Scientist: A methionine just ahead of three consecutive prolines marks this site on a bacterial YcgL domain-containing protein, AXW15_07315. The binder is a nanobody.

The target sequence is: MKICSVYLSSRKDEMYLYVDKRDKLSKVPEALLEMFGAAKLVMDIPLTAKRKLARVDVDKVVAGLEEKGYYLQMPPPKDDYMLDLHKDRPESGVR

The starting nanobody is: EVQLVESGGGLVQPGGSLTLSCAASGFTFRLSLMAWYRQAPGKKRELVAYIFGDDVTDYMKSVKGRFTISRDNAKNSVYLQMNSLRAEDTAVYYCAAIPRDDSTAYWGQGTLVTVSS

This is the structural model for those sequences.
């Protein structure tokens, strides 16, 4: 059973690194760690084929861990937020 | 296929200025983190500046106030304006991207900046 440690970026909310718990951050390239900033451990989770994670595809996390020893989750796209704001636009010539 | 192509490097005198450009393709540029790194001979590659989202930027201490990172989402390009150049700024400068859809850092081939009298 693979145990995954999840770290939160100090530089950007909702940016996370997923790593094997045994390795901590040792497999993450130094250049990427410079961008990521101070990492705060937020949880350890077992990775199984059917586990669901909020806003991340577990299969991508597993592949990243197997291929590179880490997976970086980026924040949600700003477009989704801006599209939600469109509901407040004027819609009528009366306005 | 991700491609990053840097340009704008060259020879410049101390105190001079250069603008580096990086043209990106093969990923959703607007949603990516873009950065400039540099590597001087015999040194490890180091972060110079990055830009993420609407204008979240950061710079290494030695270039802050002299260098400016910016992006043009319509042209899929990121720039590094370098002013008040010093001999210690001599390095190969690399454009880097971390696309939102994967966790891989992609690198350009680099552009050489030489600051010398």
């Amino acid at each position: 059973m693979k145990i995954c440690s999840v770290y939160l970026s100090s530089r950007k909310d909702e940016m996370y690194l997923y790593v094997d718990k045994r390795d901590k951050l040792s497999k993450v390239p130094e250049a990427l760690l410079e961008m990521f900033g101070a990492a705060k451990l937020v949880m350890d989770i077992p990775l199984t084929a059917k586990r669901k994670l909020a806003r991340v595809d577990v299969d991508k996390v597993v592949a990243g861990l197997e291929e590179k020893g880490y997976y970086l989750q980026m924040p949600p796209p700003k477009d989704d937020y801006m599209l939600d704001l469109h509901k407040d636009r004027p819609e009528s010539g009366v306005r | 296929e991700v491609q990053l192509v840097e340009s704008g490097g060259g020879l410049v005198q101390p105190g001079g200025s250069l603008t580096l450009s990086c043209a990106a393709s093969g990923f959703t540029f607007r949603l990516s983190l873009m950065a400039w790194y540099r590597q001087a001979p015999g040194k490890k590659r180091e972060l110079v500046a990055y830009i993420f989202g609407d204008d979240v930027t950061d710079y290494m201490k030695s270039v802050k106030g002299r260098f400016t990172i910016s992006r043009d989402n319509a042209k899929n390009s990121v720039y590094l304006q370098m002013n008040s150049l010093r001999a210690e700024d001599t390095a190969v400068y690399y454009c880097a991207a971390i696309p939102r859809d994967d966790s891989t850092a992609y690198w350009g081939q680099g552009t050489l900046v030489t600051v010398s009298s």

Colleague: Every structure and outcome here is a computed prediction, not a laboratory measurement. Each design is compared with the template, the best design so far. Numbering runs sequentially along each chain, without an antibody scheme.

Scientist: Do Gly53Ala and Asp54Asn, together in the CDR2 loop, weaken or strengthen binding?

Colleague: They strengthen predicted binding, and this design becomes the template. The start has no reliable placement on the target. Now Ala53 grazes target Pro77, and Asn54 brushes target Pro75, Pro76 and Lys78. A stiffer loop or the loss of a charge might help, but neither substitution can be credited alone.

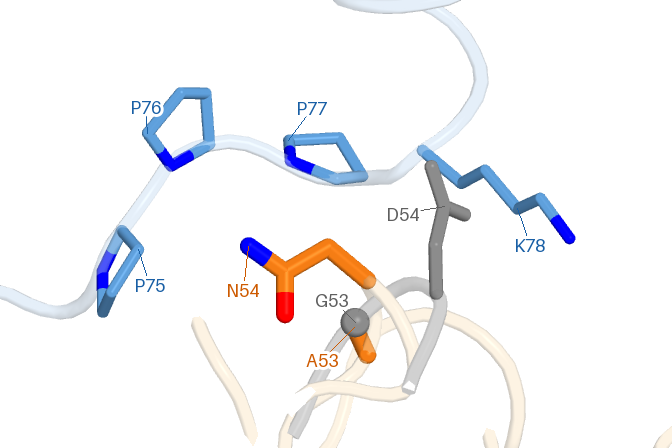
Gly53Ala and Asp54Asn beside target Pro75 to Lys78, with the old binder overlaid on the new pose, old side chains gray, new ones orange and target residues blue. These views use one predicted model apiece and draw its polar contacts as dashes; some don't hold up in repeat predictions, and the text doesn't count them.

Scientist: Summarise the binding consequence of Leu33Val in CDR1.

Colleague: Greatly reduced binding is predicted. Leu33 rests against target Met35 and Met74, whereas the valine design finds no dependable pose. The shorter side chain probably cannot reach these hydrophobic partners.

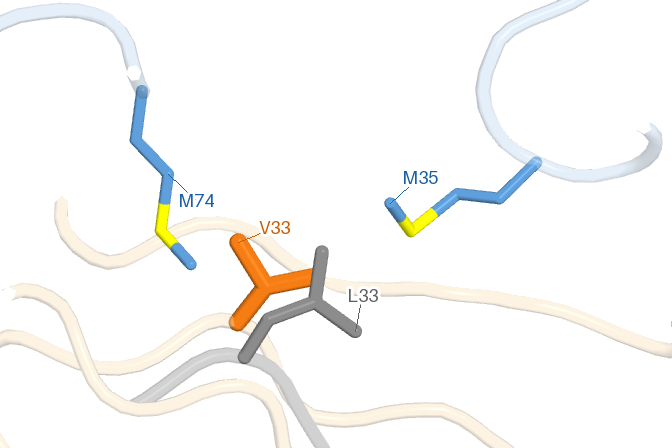
Leu33Val with target Met35 and Met74.

Scientist: Does Ala53Gln in CDR2 make the binder stick better?

Colleague: No, it makes modelled binding much worse. Alanine lightly touches target Pro77, and with glutamine the whole placement becomes uncertain. A long polar side chain may fit poorly beside the rigid prolines.

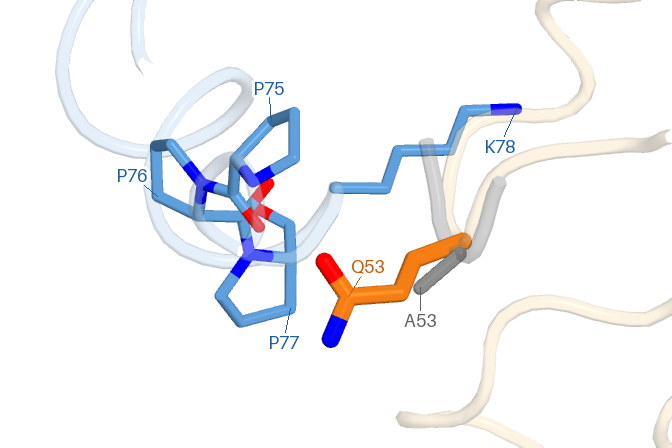
Ala53Gln overlaid on the earlier pose, beside target Pro75 to Lys78.

Scientist: What is the expected outcome of Phe52Tyr in CDR2 with Asp101Trp in CDR3?

Colleague: Probably greatly diminished binding. Phe52 lies against target Lys12, Met15 and Pro75, while Asp101 forms a salt bridge with target Lys60. The new design has no convincing pose. The added hydroxyl, the bulky tryptophan or both could be responsible.

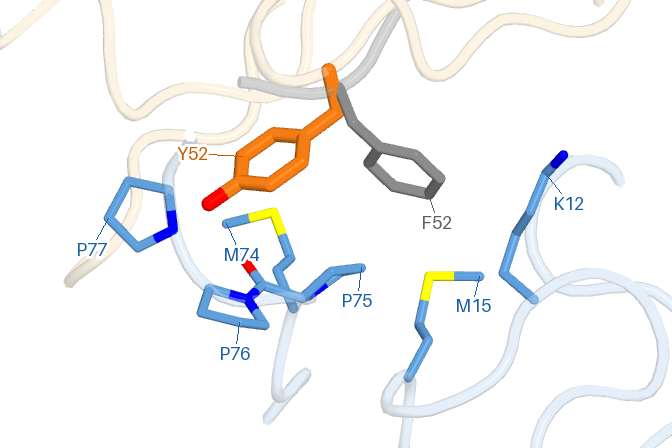
Phe52Tyr overlaid on the earlier pose, near target Lys12, Met15 and Pro75.

Scientist: Does Asp58Phe in CDR2 weaken or strengthen binding?

Colleague: It strengthens computed binding and is carried forward. Aspartate only skims target Arg11 and Lys12, but phenylalanine packs against both, plausibly using the hydrocarbon stems of these charged residues. Binder Tyr50 also gains a hydrogen bond to the backbone of target Met35.

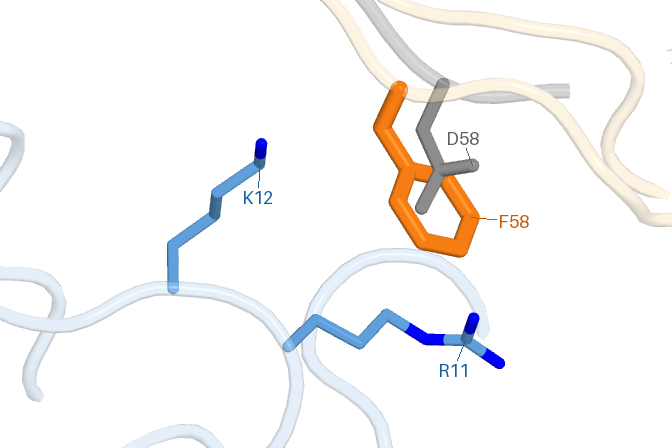
Asp58Phe with target Arg11 and Lys12.

Scientist: Sum up the effect of Ala105Leu in CDR3.

Colleague: Enhanced binding is predicted, so leucine joins the template. Alanine has no lasting contact, while leucine reaches target Ala31 on a helix, probably burying more nonpolar surface. Binder Leu47 also settles against target Met35, although binder Arg30 loses its salt bridge to target Asp79.

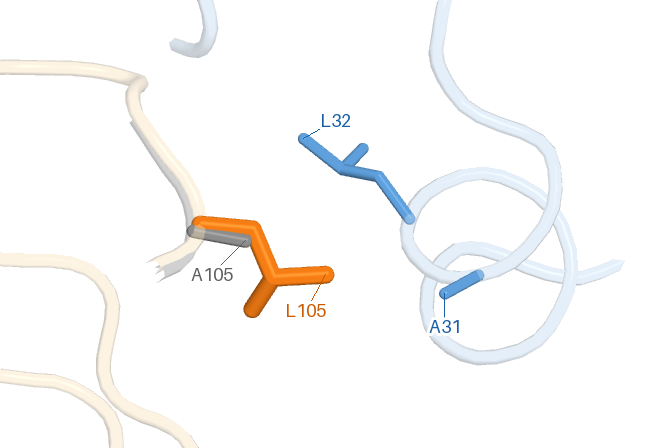
Ala105Leu near target Ala31 and Leu32, with the old binder overlaid on the new pose.

Scientist: Does the binder hold on better with Arg30Gln in CDR1?

Colleague: No, predicted binding stays roughly where it was, and the template keeps arginine. Arg30 only brushes target Leu83, and glutamine has no consistent partner, so there seems little to lose.

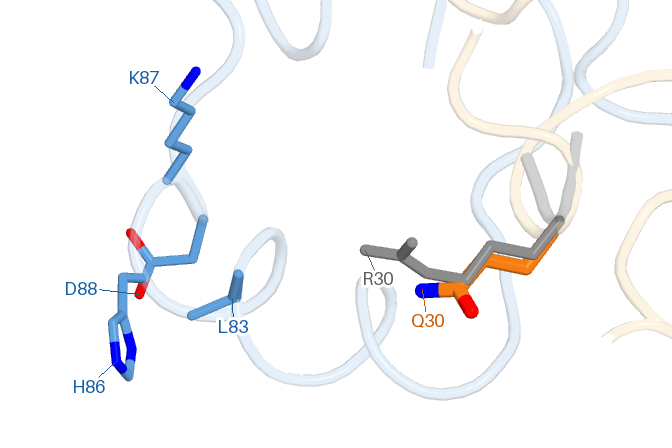
Arg30Gln with target Leu83, His86, Lys87 and Asp88.

Scientist: What should I expect from Leu31Lys in CDR1 with Asp102Gln in CDR3?

Colleague: Probably unchanged binding in the prediction, so neither is kept. Leu31 grazes target Met74 and Pro77, and lysine sits more firmly on that proline. Asp102's salt bridge to target Lys68 fades to a light touch with glutamine. Elsewhere, binder Arg30 gains a bridge to target Asp80, while binder Arg100 leaves target Pro77. Gains and losses may cancel.

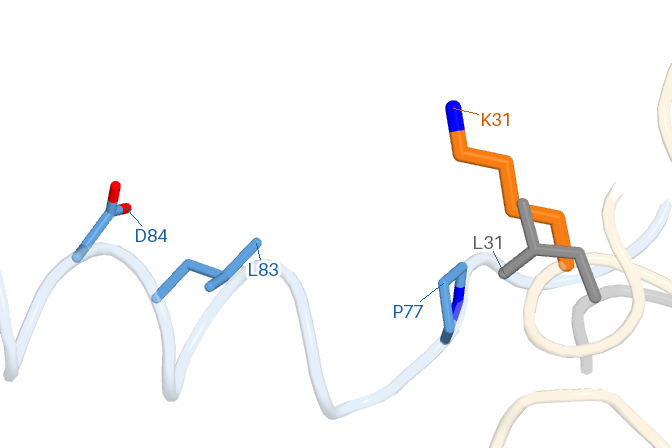
Leu31Lys with target Pro77, Leu83 and Asp84.

Scientist: Is binding weaker or stronger with Ile98His in CDR3?

Colleague: Far weaker, as modelled. Isoleucine nestles against target Leu32, Leu72 and Met74, and histidine keeps only the latter two. Binder Leu47, Asp101 and Ser103 lose packing too. A flat, polar ring seems ill suited to this hydrophobic patch.

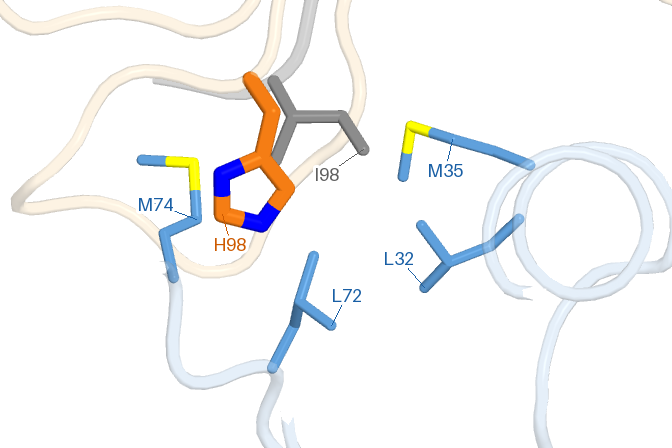
Ile98His with target Leu32, Met35, Leu72 and Met74.

Scientist: Summarise what Leu33Tyr does in CDR1.

Colleague: It reduces predicted binding. Like leucine, tyrosine meets target Met35 and Met74, but binder Leu47 loses its packing against target Met35, as does binder Asp101 against target Lys60. The hydroxyl-bearing ring may sit awkwardly among nonpolar neighbours.

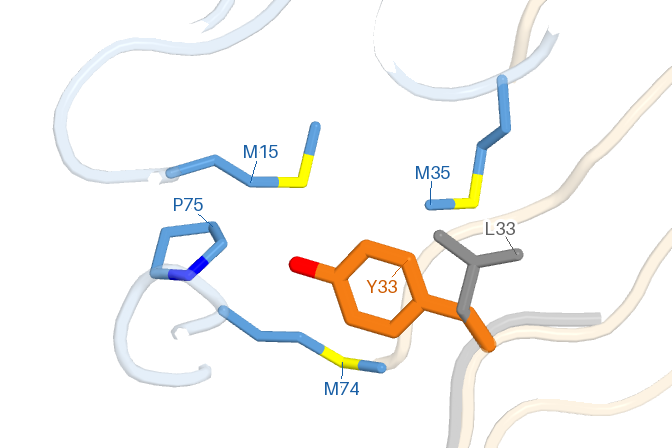
Leu33Tyr with target Met15, Met35, Met74 and Pro75.

Scientist: Does Asp101Tyr in CDR3 tighten the binder's grip?

Colleague: No, computed binding is about the same, and aspartate stays. Tyrosine still leans on target Lys60 but gives up the salt bridge, along with a hydrogen bond to target Tyr71. Ring packing may compensate, and the charge appears dispensable.

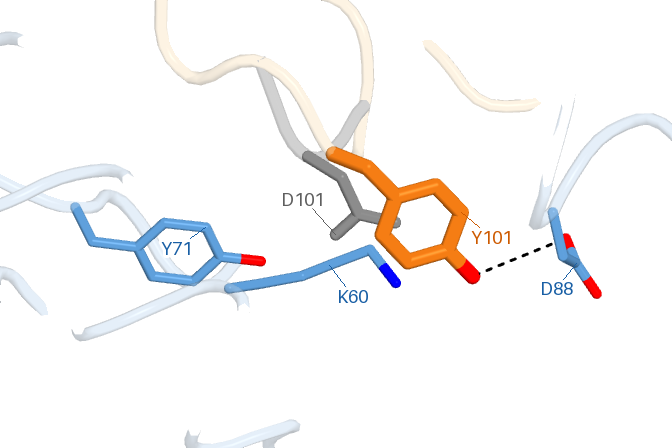
Asp101Tyr with target Lys60, Tyr71 and Asp88.

Scientist: What is the expected outcome of Phe52Tyr in CDR2 with Leu105His in CDR3?

Colleague: Diminished binding is expected. Tyrosine keeps phenylalanine's partners, and histidine adds target Leu32 to leucine's contact with target Ala31. Meanwhile, binder Ile98 shifts from target Leu32 to Met35. Both substitutions add polarity, but the contacts do not clearly explain the decline or single out either.

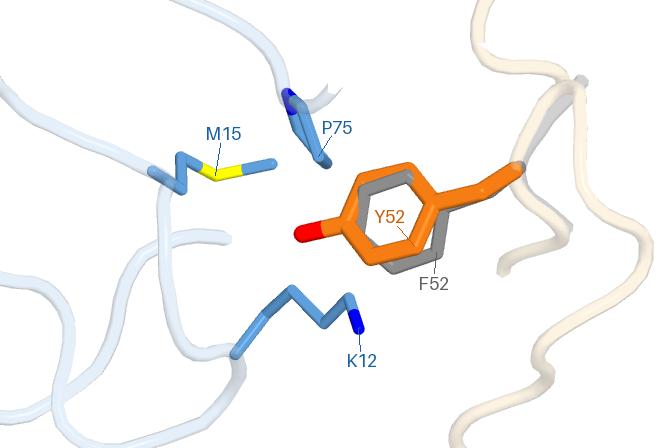
Phe52Tyr with target Lys12, Met15 and Pro75.

Scientist: Does Leu31Asn in CDR1 weaken or strengthen binding?

Colleague: Neither; predicted binding is steady, and the template stands. Both side chains merely skim target Met74 and Pro77, suggesting a tolerant position at the rim.

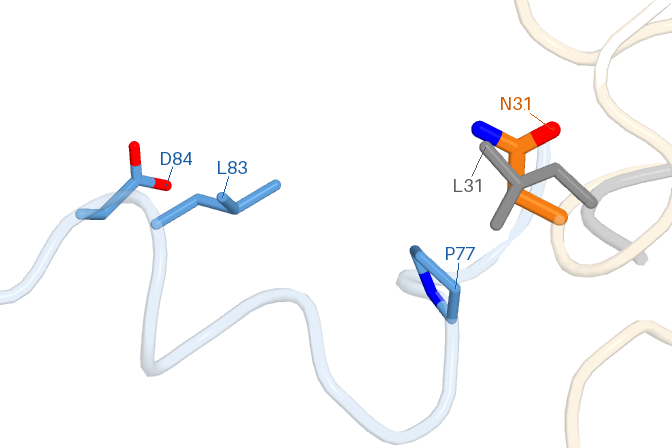
Leu31Asn with target Pro77, Leu83 and Asp84.

Scientist: Give me the binding consequence of Leu33Phe in CDR1.

Colleague: Essentially unaltered binding is predicted, so leucine remains. Phenylalanine also contacts target Met35 and Met74. Binder Phe52 gains target Met74, while binder Leu47 and Ile98 lose some packing. Taken with valine and tyrosine, this suggests the position needs enough reach and no polar tip.

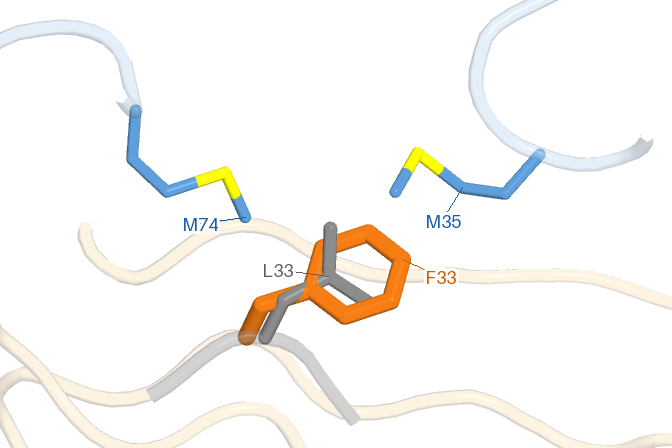
Leu33Phe with target Met35 and Met74.

Scientist: Does Ile98Glu in CDR3 make the binder stick better?

Colleague: No, modelled binding is far worse. Isoleucine's fit against target Leu32, Leu72 and Met74 gives way to an uncertain placement. Burying a charge there is probably costly, consistent with the histidine result.

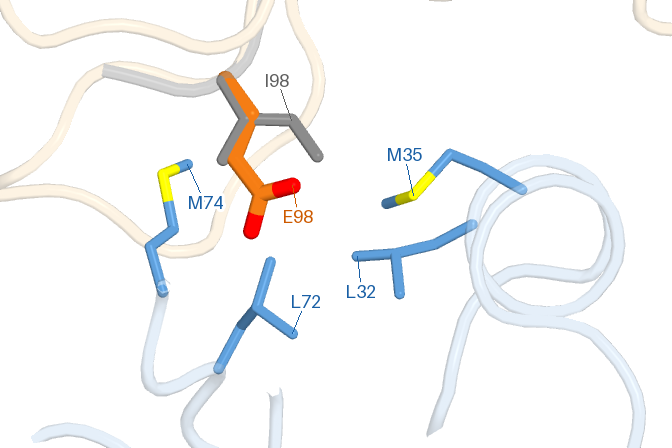
Ile98Glu overlaid on the earlier pose, with target Leu32, Met35, Leu72 and Met74.

Scientist: What is expected of Phe52Val in CDR2?

Colleague: Probably improved binding, by the prediction, and valine enters the template. It keeps target Pro75 but gives up Lys12 and Met15. Binder Leu33 now reaches target Met15, binder Tyr50 meets target Arg11, and binder Arg30 bridges to target Asp80. Tyr50's hydrogen bond to target Met35 disappears, as does binder Arg100's packing against target Pro77. The smaller side chain may let its neighbours settle closer.

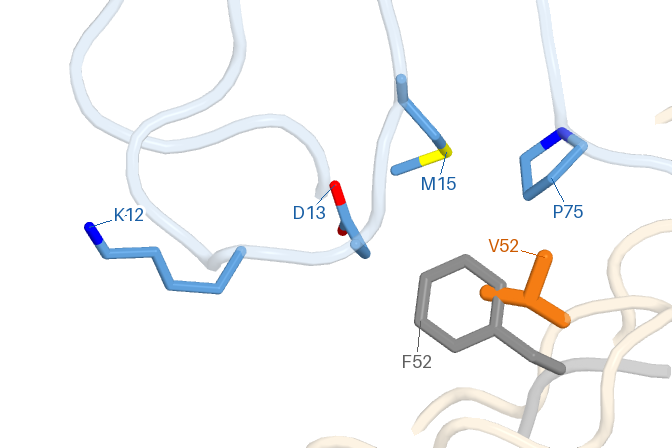
Phe52Val with target Lys12, Asp13, Met15 and Pro75.

Scientist: Do Phe58Leu in CDR2 and Arg100Gly in CDR3 together weaken or strengthen binding?

Colleague: Neither; computed binding holds level, and the pair is not kept. Leucine preserves phenylalanine's contact with target Arg11. Arginine hydrogen-bonds to the backbone of target Met74 and Pro75 and rests on Pro76, whereas glycine only grazes Met74. Binder Asp101 loses its salt bridge too. The contacts do not explain why these losses cost so little.

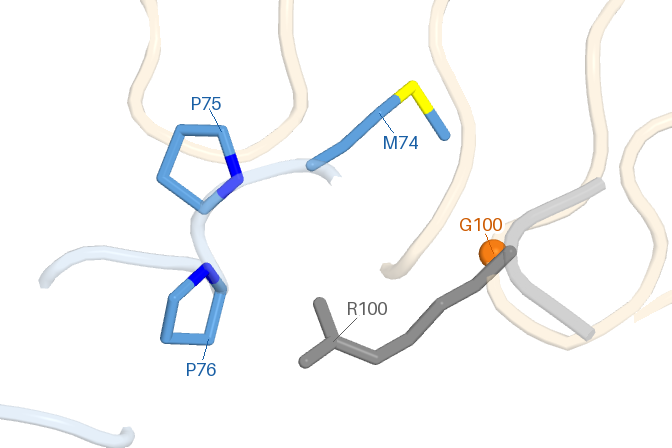
Arg100Gly with target Met74, Pro75 and Pro76.

Scientist: Summarise the effect of Arg100Leu in CDR3.

Colleague: Predicted binding is about unaltered, so arginine stays. Leucine loses the same backbone bonds and proline packing, and just brushes target Met74. Those hydrogen bonds may be worth little more than bonds to water.

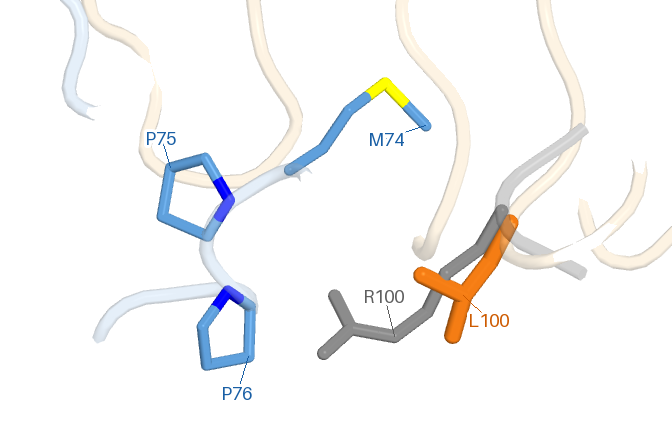
Arg100Leu with target Met74, Pro75 and Pro76.

Scientist: Which design is best overall?

Colleague: The one carrying Phe52Val, Gly53Ala, Asp54Asn, Asp58Phe and Ala105Leu. It has a confidently modelled interface and is predicted to bind far better than the start.

Its sequence is: EVQLVESGGGLVQPGGSLTLSCAASGFTFRLSLMAWYRQAPGKKRELVAYIVANDVTFYMKSVKGRFTISRDNAKNSVYLQMNSLRAEDTAVYYCAAIPRDDSTLYWGQGTLVTVSS

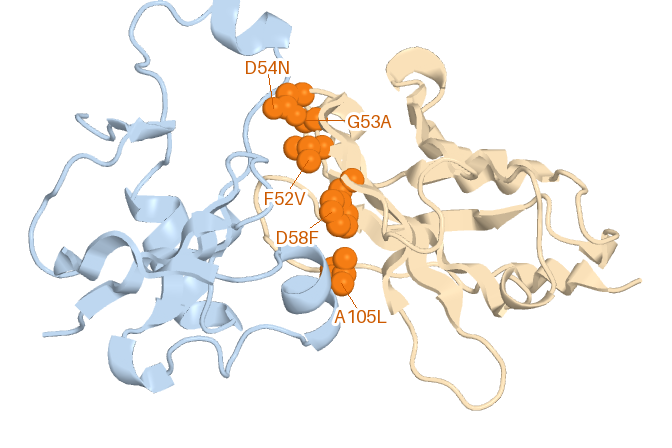
The final complex, with the target pale blue, the binder pale orange and side chains that differ from the start as orange spheres.

Scientist: What does this target want from a binder?

Colleague: The predictions favor a nonpolar centre, with binder Leu33 and Ile98 covering target Met15, Leu32, Met35, Leu72 and Met74. Leucine or phenylalanine suits position 33. Around that centre they favor compact Val52 and Ala53, alongside Asn54, against the target's prolines, a large hydrophobic residue at 58 against target Arg11, and leucine at 105 against target Ala31. Binder Tyr37, Leu47, Tyr50, Ser103 and Trp107 also make contact, though no substitution tests them.

Binder positions 30, 31, 100, 101 and 102 accept some changes, even at the cost of salt bridges or hydrogen bonds. What the predictions disfavor is a short or polar-tipped side chain at 33, a polar or charged one at 98, and a long one such as glutamine at 53. Tyrosine at 52 is suspect too, although it appears only in paired substitutions.